The target is bacterial Endonuclease V.

Target sequence: MRIARPHRWDLPVEEALRLQRRLAAAVDTGARLGRVRLVAGADAAYHPDGERLVAAVVVVALQGLEVVEEAWMEGRVTFPYVPGLLGFREAPIVLGACARLRARPDVLVCDGQGIAHPRRFGLACHIGYCLDLPTIGCAKSRLAGEHGAVGAWRGSWSWLRDGRERLGVALRTRDGVRPVYVSPGYAIGLRDARALVLRTCAGYRLPEPTRRANLLVNALRRGELTPRPPGPASDRAAPASGP

Starting binder sequence: GRVTRRAARRIERFLESHHPNMRIRIDADTQEFLILFNGLIYAGLASFDEEEQVLHLTTDDGDEQGTDIDD

A model of the two together, with the target as the first chain:
Amino acid sequence: MRIARPHRWDLPVEEALRLQRRLAAAVDTGARLGRVRLVAGADAAYHPDGERLVAAVVVVALQGLEVVEEAWMEGRVTFPYVPGLLGFREAPIVLGACARLRARPDVLVCDGQGIAHPRRFGLACHIGYCLDLPTIGCAKSRLAGEHGAVGAWRGSWSWLRDGRERLGVALRTRDGVRPVYVSPGYAIGLRDARALVLRTCAGYRLPEPTRRANLLVNALRRGELTPRPPGPASDRAAPASGP
Amino acid sequence: GRVTRRAARRIERFLESHHPNMRIRIDADTQEFLILFNGLIYAGLASFDEEEQVLHLTTDDGDEQGTDIDD
């Protein structure tokens, strides 16, 4: 798929902070999600050396939650770890994986924050801005905001707030397991974001698009053999014959 | 808004059908709710957003929770 708004990523920390503050104005949390047929999920994993990472994107059909396409990219970390600047480490490689997609998904779920972020511009917002695509942050841990108790049943949620500002929800996606933290990314409202995450869960804590992406990046990071995507008229690479 | 008797029964059926280990009652006169789920008890006041199809629960402890009432 096309990267609508590329920019350079090798910025000093101070310029990265200014970029986040400036681009936060472009996040449209009042937007409504249109018809959704294809939902993508993205994740990244670091090699043990801390210098290399792999990103994956997995596209599922909303009906039936079956995988229709996968893409991935290996890359190098080029930005220091700074809380709230995760996007500058991971987004370039996630976008590289997205660029390898033949399909264009209708929405992308990212393992990271949307607006539930100190500058209201988390990883999901950044990727969505660059793709010009609706995105959702579905994070395993909280970054910004506080929430009250969440009911123990699937579908219960509590507001994630900074004072009176609603950043997202803590959402129970499976009975009795830790909630996920859902916030709008780019061009999506919170109601649609929470509903889509819940709709794409299939008995696990994580929604299928990001769960499948997580499985793929970890298999790639560990060096496990993963079938290459079939190209026109090409055969899939076989494992080396032993003996 | 206020939970009508018709909405209360629909919400009760929806949640109990989707959660076999749940029992729920909403009193349309008092706007009180009681949920029993896997040995846990939730009680307080309910309201229902008809347009968004969201059940809002304010527990007796003051926590605010929501549950979506749609497929």

Every structure and binding effect below comes from prediction, so treat each as a plausible estimate and not a measurement.

## Design 1: T67I

Predicted affinity increases with T67I. Thr67, on the binder's sixth strand, hydrogen bonds to the target's Trp153, while isoleucine lies against that ring instead. It keeps the β-branching that suits a strand, and the nonpolar contact probably outweighs the hydrogen bond, even though the binder's His56 and Leu57 lose some packing. This becomes the template.

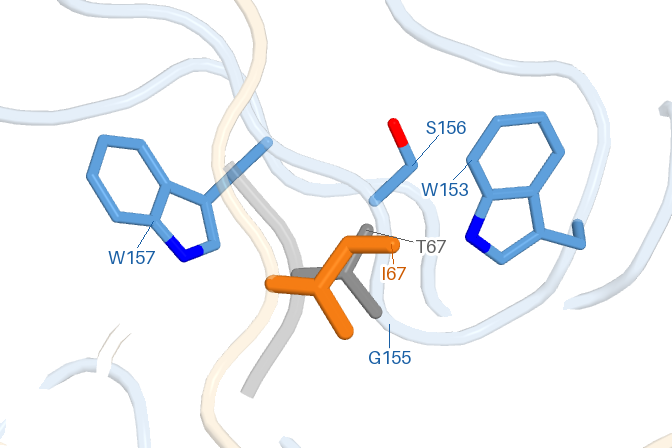
T67I near Trp153 and Trp157, with the old side chain gray, the new one orange and target residues blue. Only one of the repeated predictions is pictured each time, with dashes for its possible hydrogen bonds; the text counts only contacts that most of the models share.

## Design 2: I35R+I67L

I35R+I67L makes predicted binding much weaker. In the template, Ile35 on strand 2 and Ile67 both touch the target's Trp153, but the mutant cannot be placed reliably. A charge in this nonpolar cluster could be responsible, as could leucine's different branching.

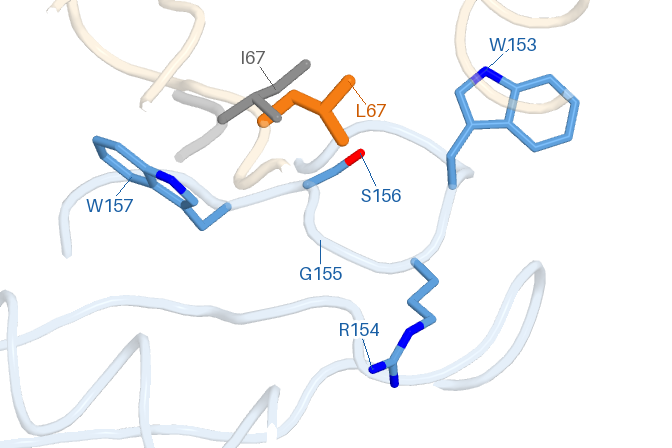
I67L beside target residues Trp153 through Trp157.

## Design 3: I67L+D68E

With I67L+D68E, predicted affinity decreases sharply, and the binding mode is uncertain. The binder's Asp68, on strand 6, had formed salt bridges with the target's helical Arg191 and Arg194. Glutamate keeps the charge but may overreach. I67L is shared with design 2, which makes it suspect without isolating it.

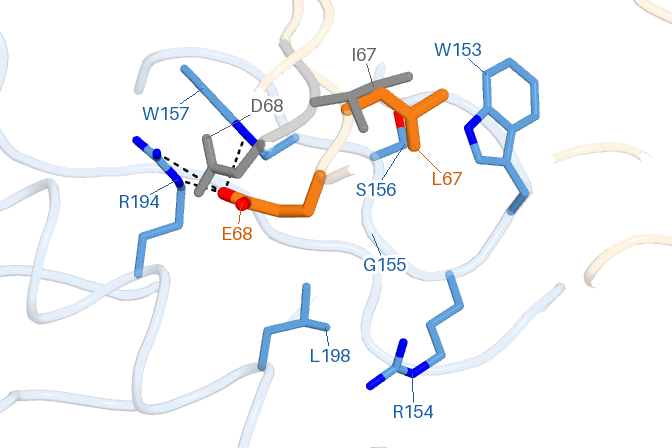
D68E and I67L with the target's Trp153, Trp157, Arg194 and Leu198.

## Design 4: L40R+V54E

Predicted binding is weaker for L40R+V54E. On strand 3, Leu40 only grazes the target's Ala152, and arginine finds no lasting partner. On strand 5, Glu54 keeps valine's contact with the target's Trp157 and adds a salt bridge to Arg194. That gain apparently cannot cover the losses: the binder's Tyr42 lets go of Gly151 and Ala152, and its Glu64 loses a salt bridge to Arg161.

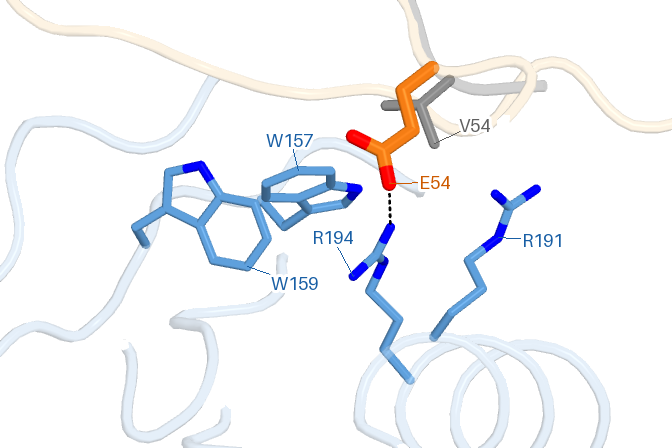
V54E among the target's Trp157, Trp159, Arg191 and Arg194.

## Design 5: D63E+G66K

D63E+G66K brings a large decrease in predicted affinity, with no dependable complex. Both positions are on strand 6, where Asp63 had touched the target's Ala149 and Gly66 had paired backbone to backbone with Trp157. A side chain at 66 may crowd that pairing, although D63E could contribute.

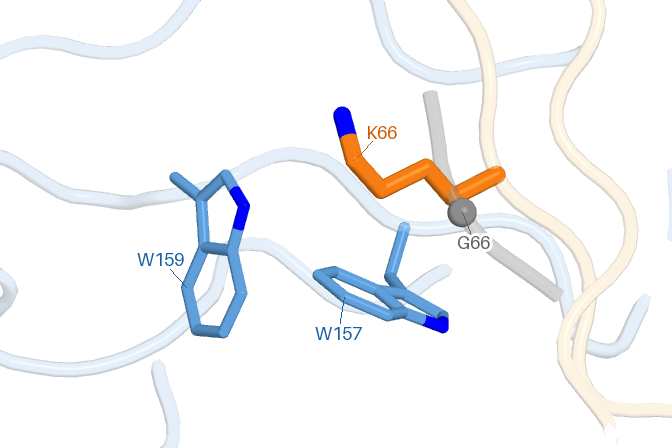
G66K next to the target's Trp157 and Trp159.

## Design 6: V54I+Q65I

For V54I+Q65I, predicted binding is stronger. Ile54 keeps the contact with the target's Trp157 and offers one more carbon. On strand 6, Gln65 gives up a hydrogen bond to the target's Ala149 backbone, and the binder's Asp63 now makes one instead. Ile65 just brushes the surface around Trp153 and Trp157. Either isoleucine may help, and both enter the template.

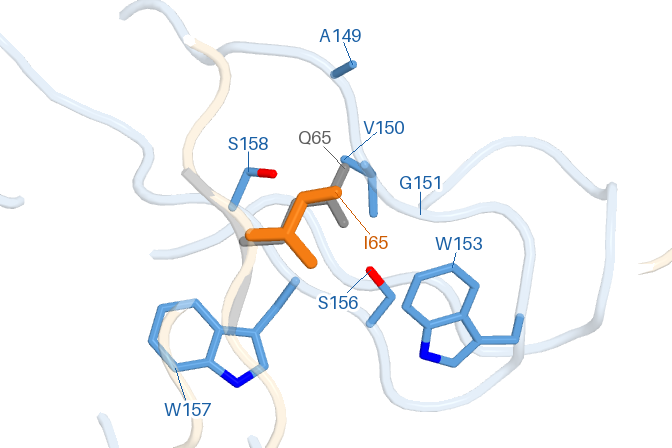
Q65I facing the target's Ala149, Gly151, Trp153 and Trp157.

## Design 7: F14Y+H56F

F14Y+H56F leaves predicted affinity essentially unchanged. Position 14, in the binder's helix, has no persistent target contact either way. On strand 5, His56 hardly reaches the target's Trp157, whereas phenylalanine meets both Trp157 and Trp159, and the binder's Glu64 gains a hydrogen bond to Trp159. Despite these additions, the template stays as it is.

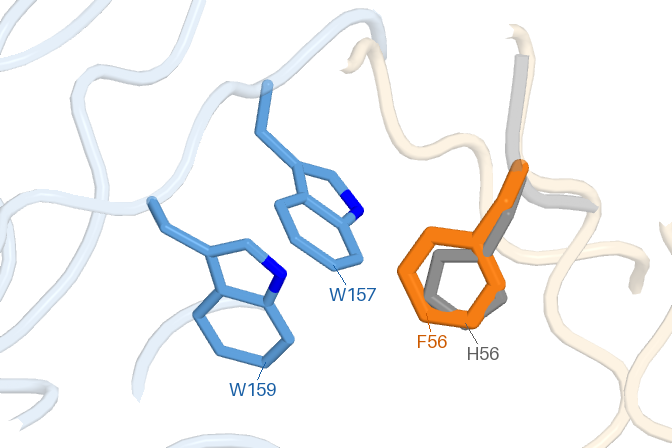
H56F beside the target's Trp157 and Trp159.

## Design 8: Y42R

Y42R alone makes predicted binding far weaker. Tyr42, on strand 3, rests against the target's Gly151 and Trp153 and hydrogen bonds to the Ala152 backbone. The arginine mutant has no trustworthy placement, which suggests that this loop needs a flat ring with a well-positioned hydroxyl.

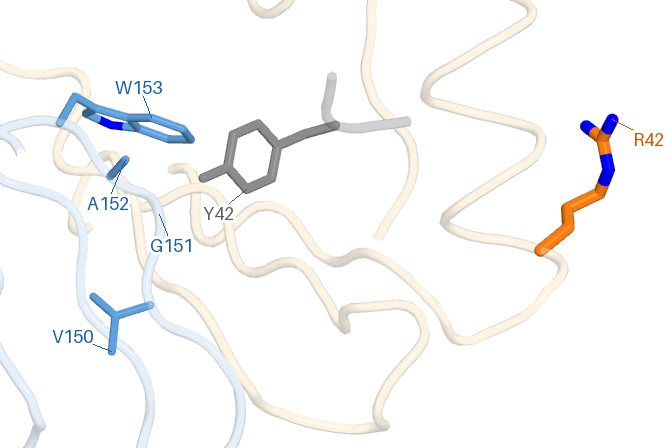
Y42R laid onto the earlier design's pose, near target residues Val150 through Trp153.

## Design 9: I41T+H56F

Predicted affinity increases with I41T+H56F. Phe56 again engages the target's Trp157 and Trp159, and Glu64 again bonds to Trp159, while Asp68 loses its hydrogen bond to Trp157. Position 41, on strand 3, has no stable target contact before or after, so the contacts don't explain the difference from design 7. Both mutations are carried forward.

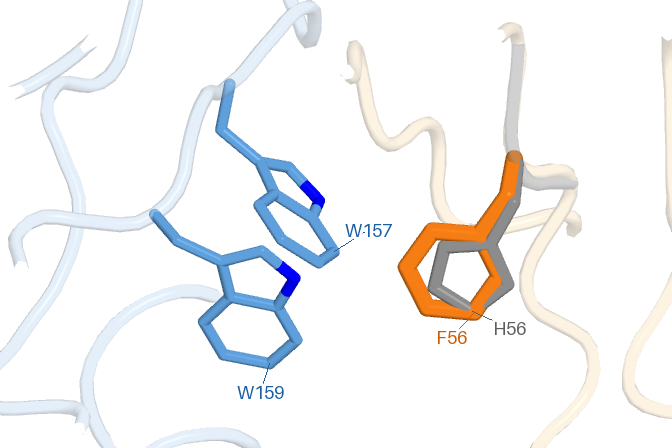
H56F with the target's Trp157 and Trp159.

## Design 10: I65F+I67P

With I65F+I67P, predicted binding is much weaker, and the model cannot settle on a complex. These isoleucines flank the binder's Gly66, and Ile67 had covered the target's Trp153. Proline lacks a backbone NH and may distort the strand, while phenylalanine may be too bulky at 65.

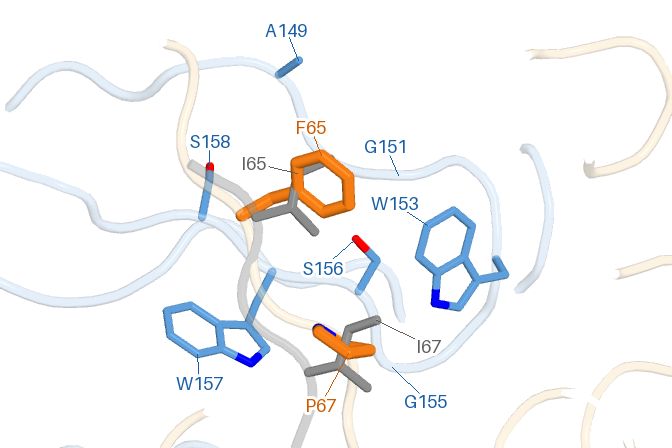
I65F and I67P near the target's Ala149, Trp153 and Trp157.

## Design 11: E52W+F56V

Predicted affinity falls steeply for E52W+F56V. In a binder loop, Trp52 retains the backbone hydrogen bond to the target's Arg191 and adds packing with Trp157, Trp159, Leu190 and Arg191. Val56, however, loses phenylalanine's hold on both tryptophans. The binder's His19 and Glu64 also lose hydrogen bonds, and Asp68 its Arg191 salt bridge, so the new packing may come at the expense of the existing fit.

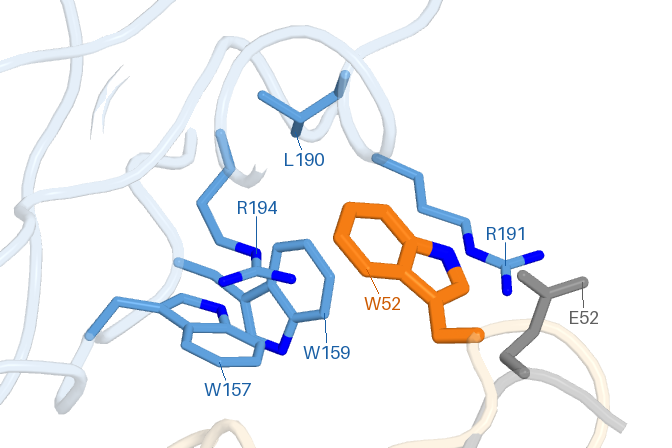
E52W among the target's Trp157, Trp159, Leu190 and Arg191.

## Design 12: G66F+D68W

G66F+D68W gives far weaker predicted binding and no credible arrangement. One ring lands where the binder's backbone pairs with the target's Trp157, and the other removes the charge facing Arg191 and Arg194. Either could be enough.

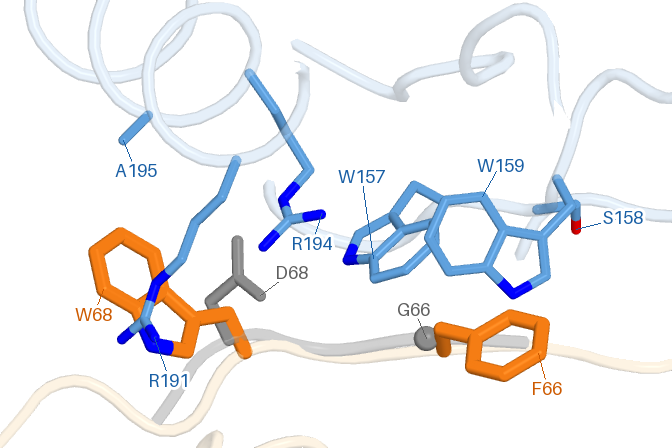
G66F and D68W near the target's Trp157, Trp159, Arg191 and Arg194.

## Design 13: H19F+F56M

For H19F+F56M, predicted affinity decreases greatly. At binder loop position 19, phenylalanine still touches the target's Trp153 and Arg154 but cannot make histidine's hydrogen bond to the Arg154 backbone. Met56 reaches only Trp157, and Glu64 loses its bond to Trp159. Both mutations remove something, so the blame can't be divided.

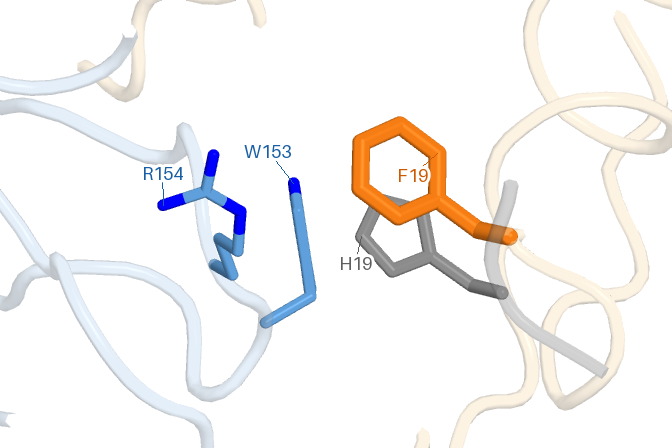
H19F against the target's Trp153 and Arg154.

## Design 14: Y42Q+F56Q

Predicted binding is much weaker with Y42Q+F56Q, and the binder's position becomes uncertain. Flexible amides replace the rings that had met the target's Trp153 at one side and Trp157 and Trp159 at the other. Given design 8, losing Tyr42 might be sufficient.

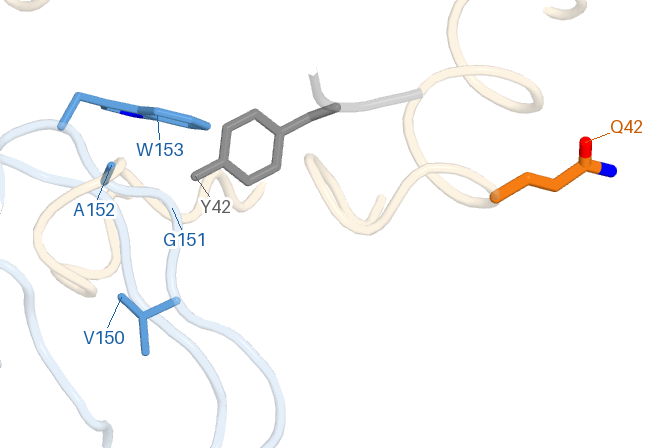
Y42Q laid onto the earlier design's pose, beside target residues Val150 through Trp153.

## Design 15: I35W+F56Y

I35W+F56Y causes a large decrease in predicted affinity. Trp35 still touches the target's Trp153, and Tyr56 still meets Trp157 and Trp159. The binder's Glu64 loses its bond to Trp159, but Leu57 and Asp68 regain contacts. These shifts hardly explain the drop, though extra bulk or a poorly accommodated hydroxyl might.

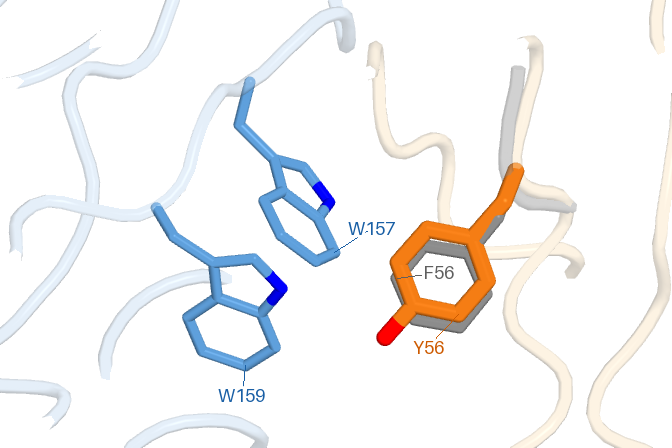
F56Y beside the target's Trp157 and Trp159.

## Design 16: F37L

Predicted binding is weaker after F37L. Phe37, on strand 2, spans the target's Ala152, Trp153 and Asp175, while leucine reaches only Trp153. The smaller side chain probably leaves this patch underfilled, even with the binder's Ile65 moving closer to Trp153.

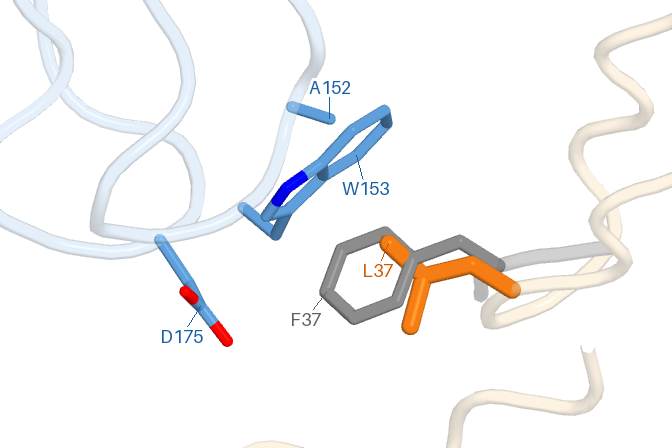
F37L near the target's Ala152, Trp153 and Asp175.

## Design 17: F37Y+I54M

With F37Y+I54M, predicted affinity decreases. Tyr37 keeps the contacts with the target's Ala152 and Trp153 and trades packing against Asp175 for a hydrogen bond. Met54 still touches Trp157. The contacts show no clear cause, although desolvating the hydroxyl or ordering a flexible methionine could carry a cost.

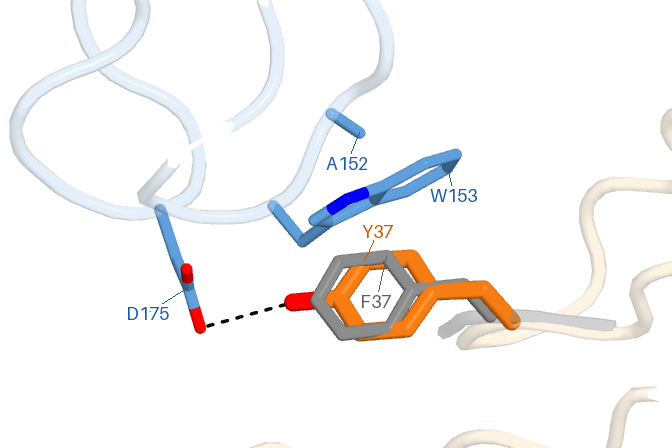
F37Y with the target's Ala152, Trp153 and Asp175.

## Design 18: I54W+I67M

I54W+I67M makes predicted binding far weaker. Trp54 reaches the target's Trp159 as well as Trp157, and Met67 stays on Trp153. However, the binder's Asp63 loses contact with Gly148, Glu64 its bond to Trp159, and Asp68 its salt bridge to Arg191. The new shapes may push strand 6 out of position.

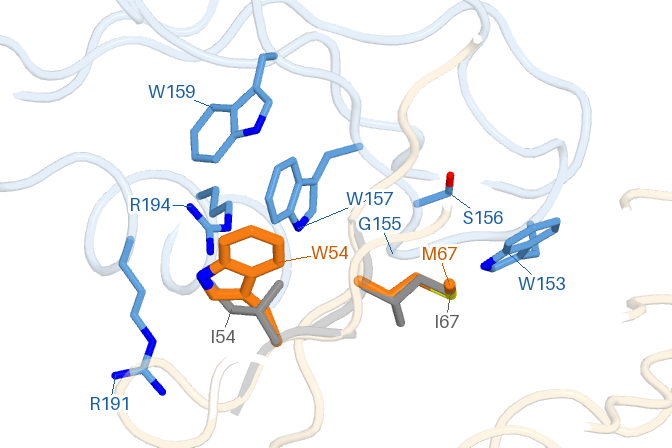
I54W and I67M near the target's Trp153, Trp157, Trp159 and Arg191.

## What the predictions favor

The best is design 9, carrying I41T+V54I+H56F+Q65I+T67I. Its predicted binding is much stronger than the starting binder's, and its interface is modelled with confidence.

Final binder sequence: GRVTRRAARRIERFLESHHPNMRIRIDADTQEFLILFNGLTYAGLASFDEEEQILFLTTDDGDEIGIDIDD

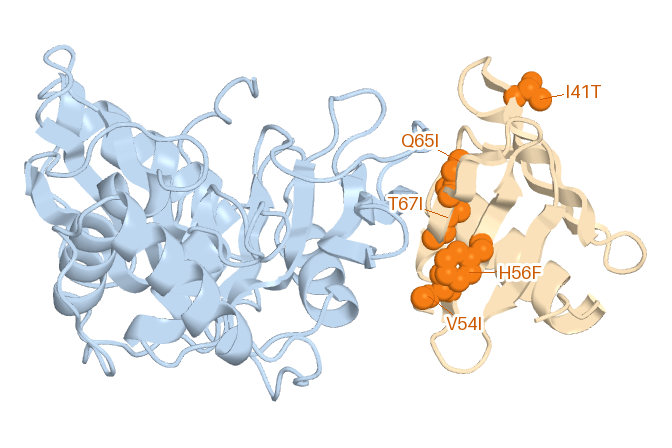
The final complex, with the target pale blue, the binder pale orange and side chains that differ from the start as orange spheres.

The predictions favor closely fitted, mostly nonpolar cover for the target's exposed tryptophans. Trp153 is surrounded by the binder's His19, Met22, Ile35, Phe37, Tyr42 and Ile67, with His19 and Tyr42 also hydrogen bonding to the target's loop backbone. Single mutations support isoleucine over threonine at 67, phenylalanine over leucine at 37 and tyrosine over arginine at 42.

The remaining preferences rest on paired mutations and are less certain. The target's Trp157 and Trp159 appear to suit a compact branched residue at binder position 54 and phenylalanine at 56. Glycine at 66 preserves the backbone pairing, while acidic Glu64 and Asp68 meet the target's Arg161, Arg191 and Arg194.

The changes to avoid are charges in the cluster around Trp153, proline or large rings in strand 6, and loss of the rings at 37, 42 or 56. An added contact is not enough by itself, since several designs gain one while their predicted affinity decreases.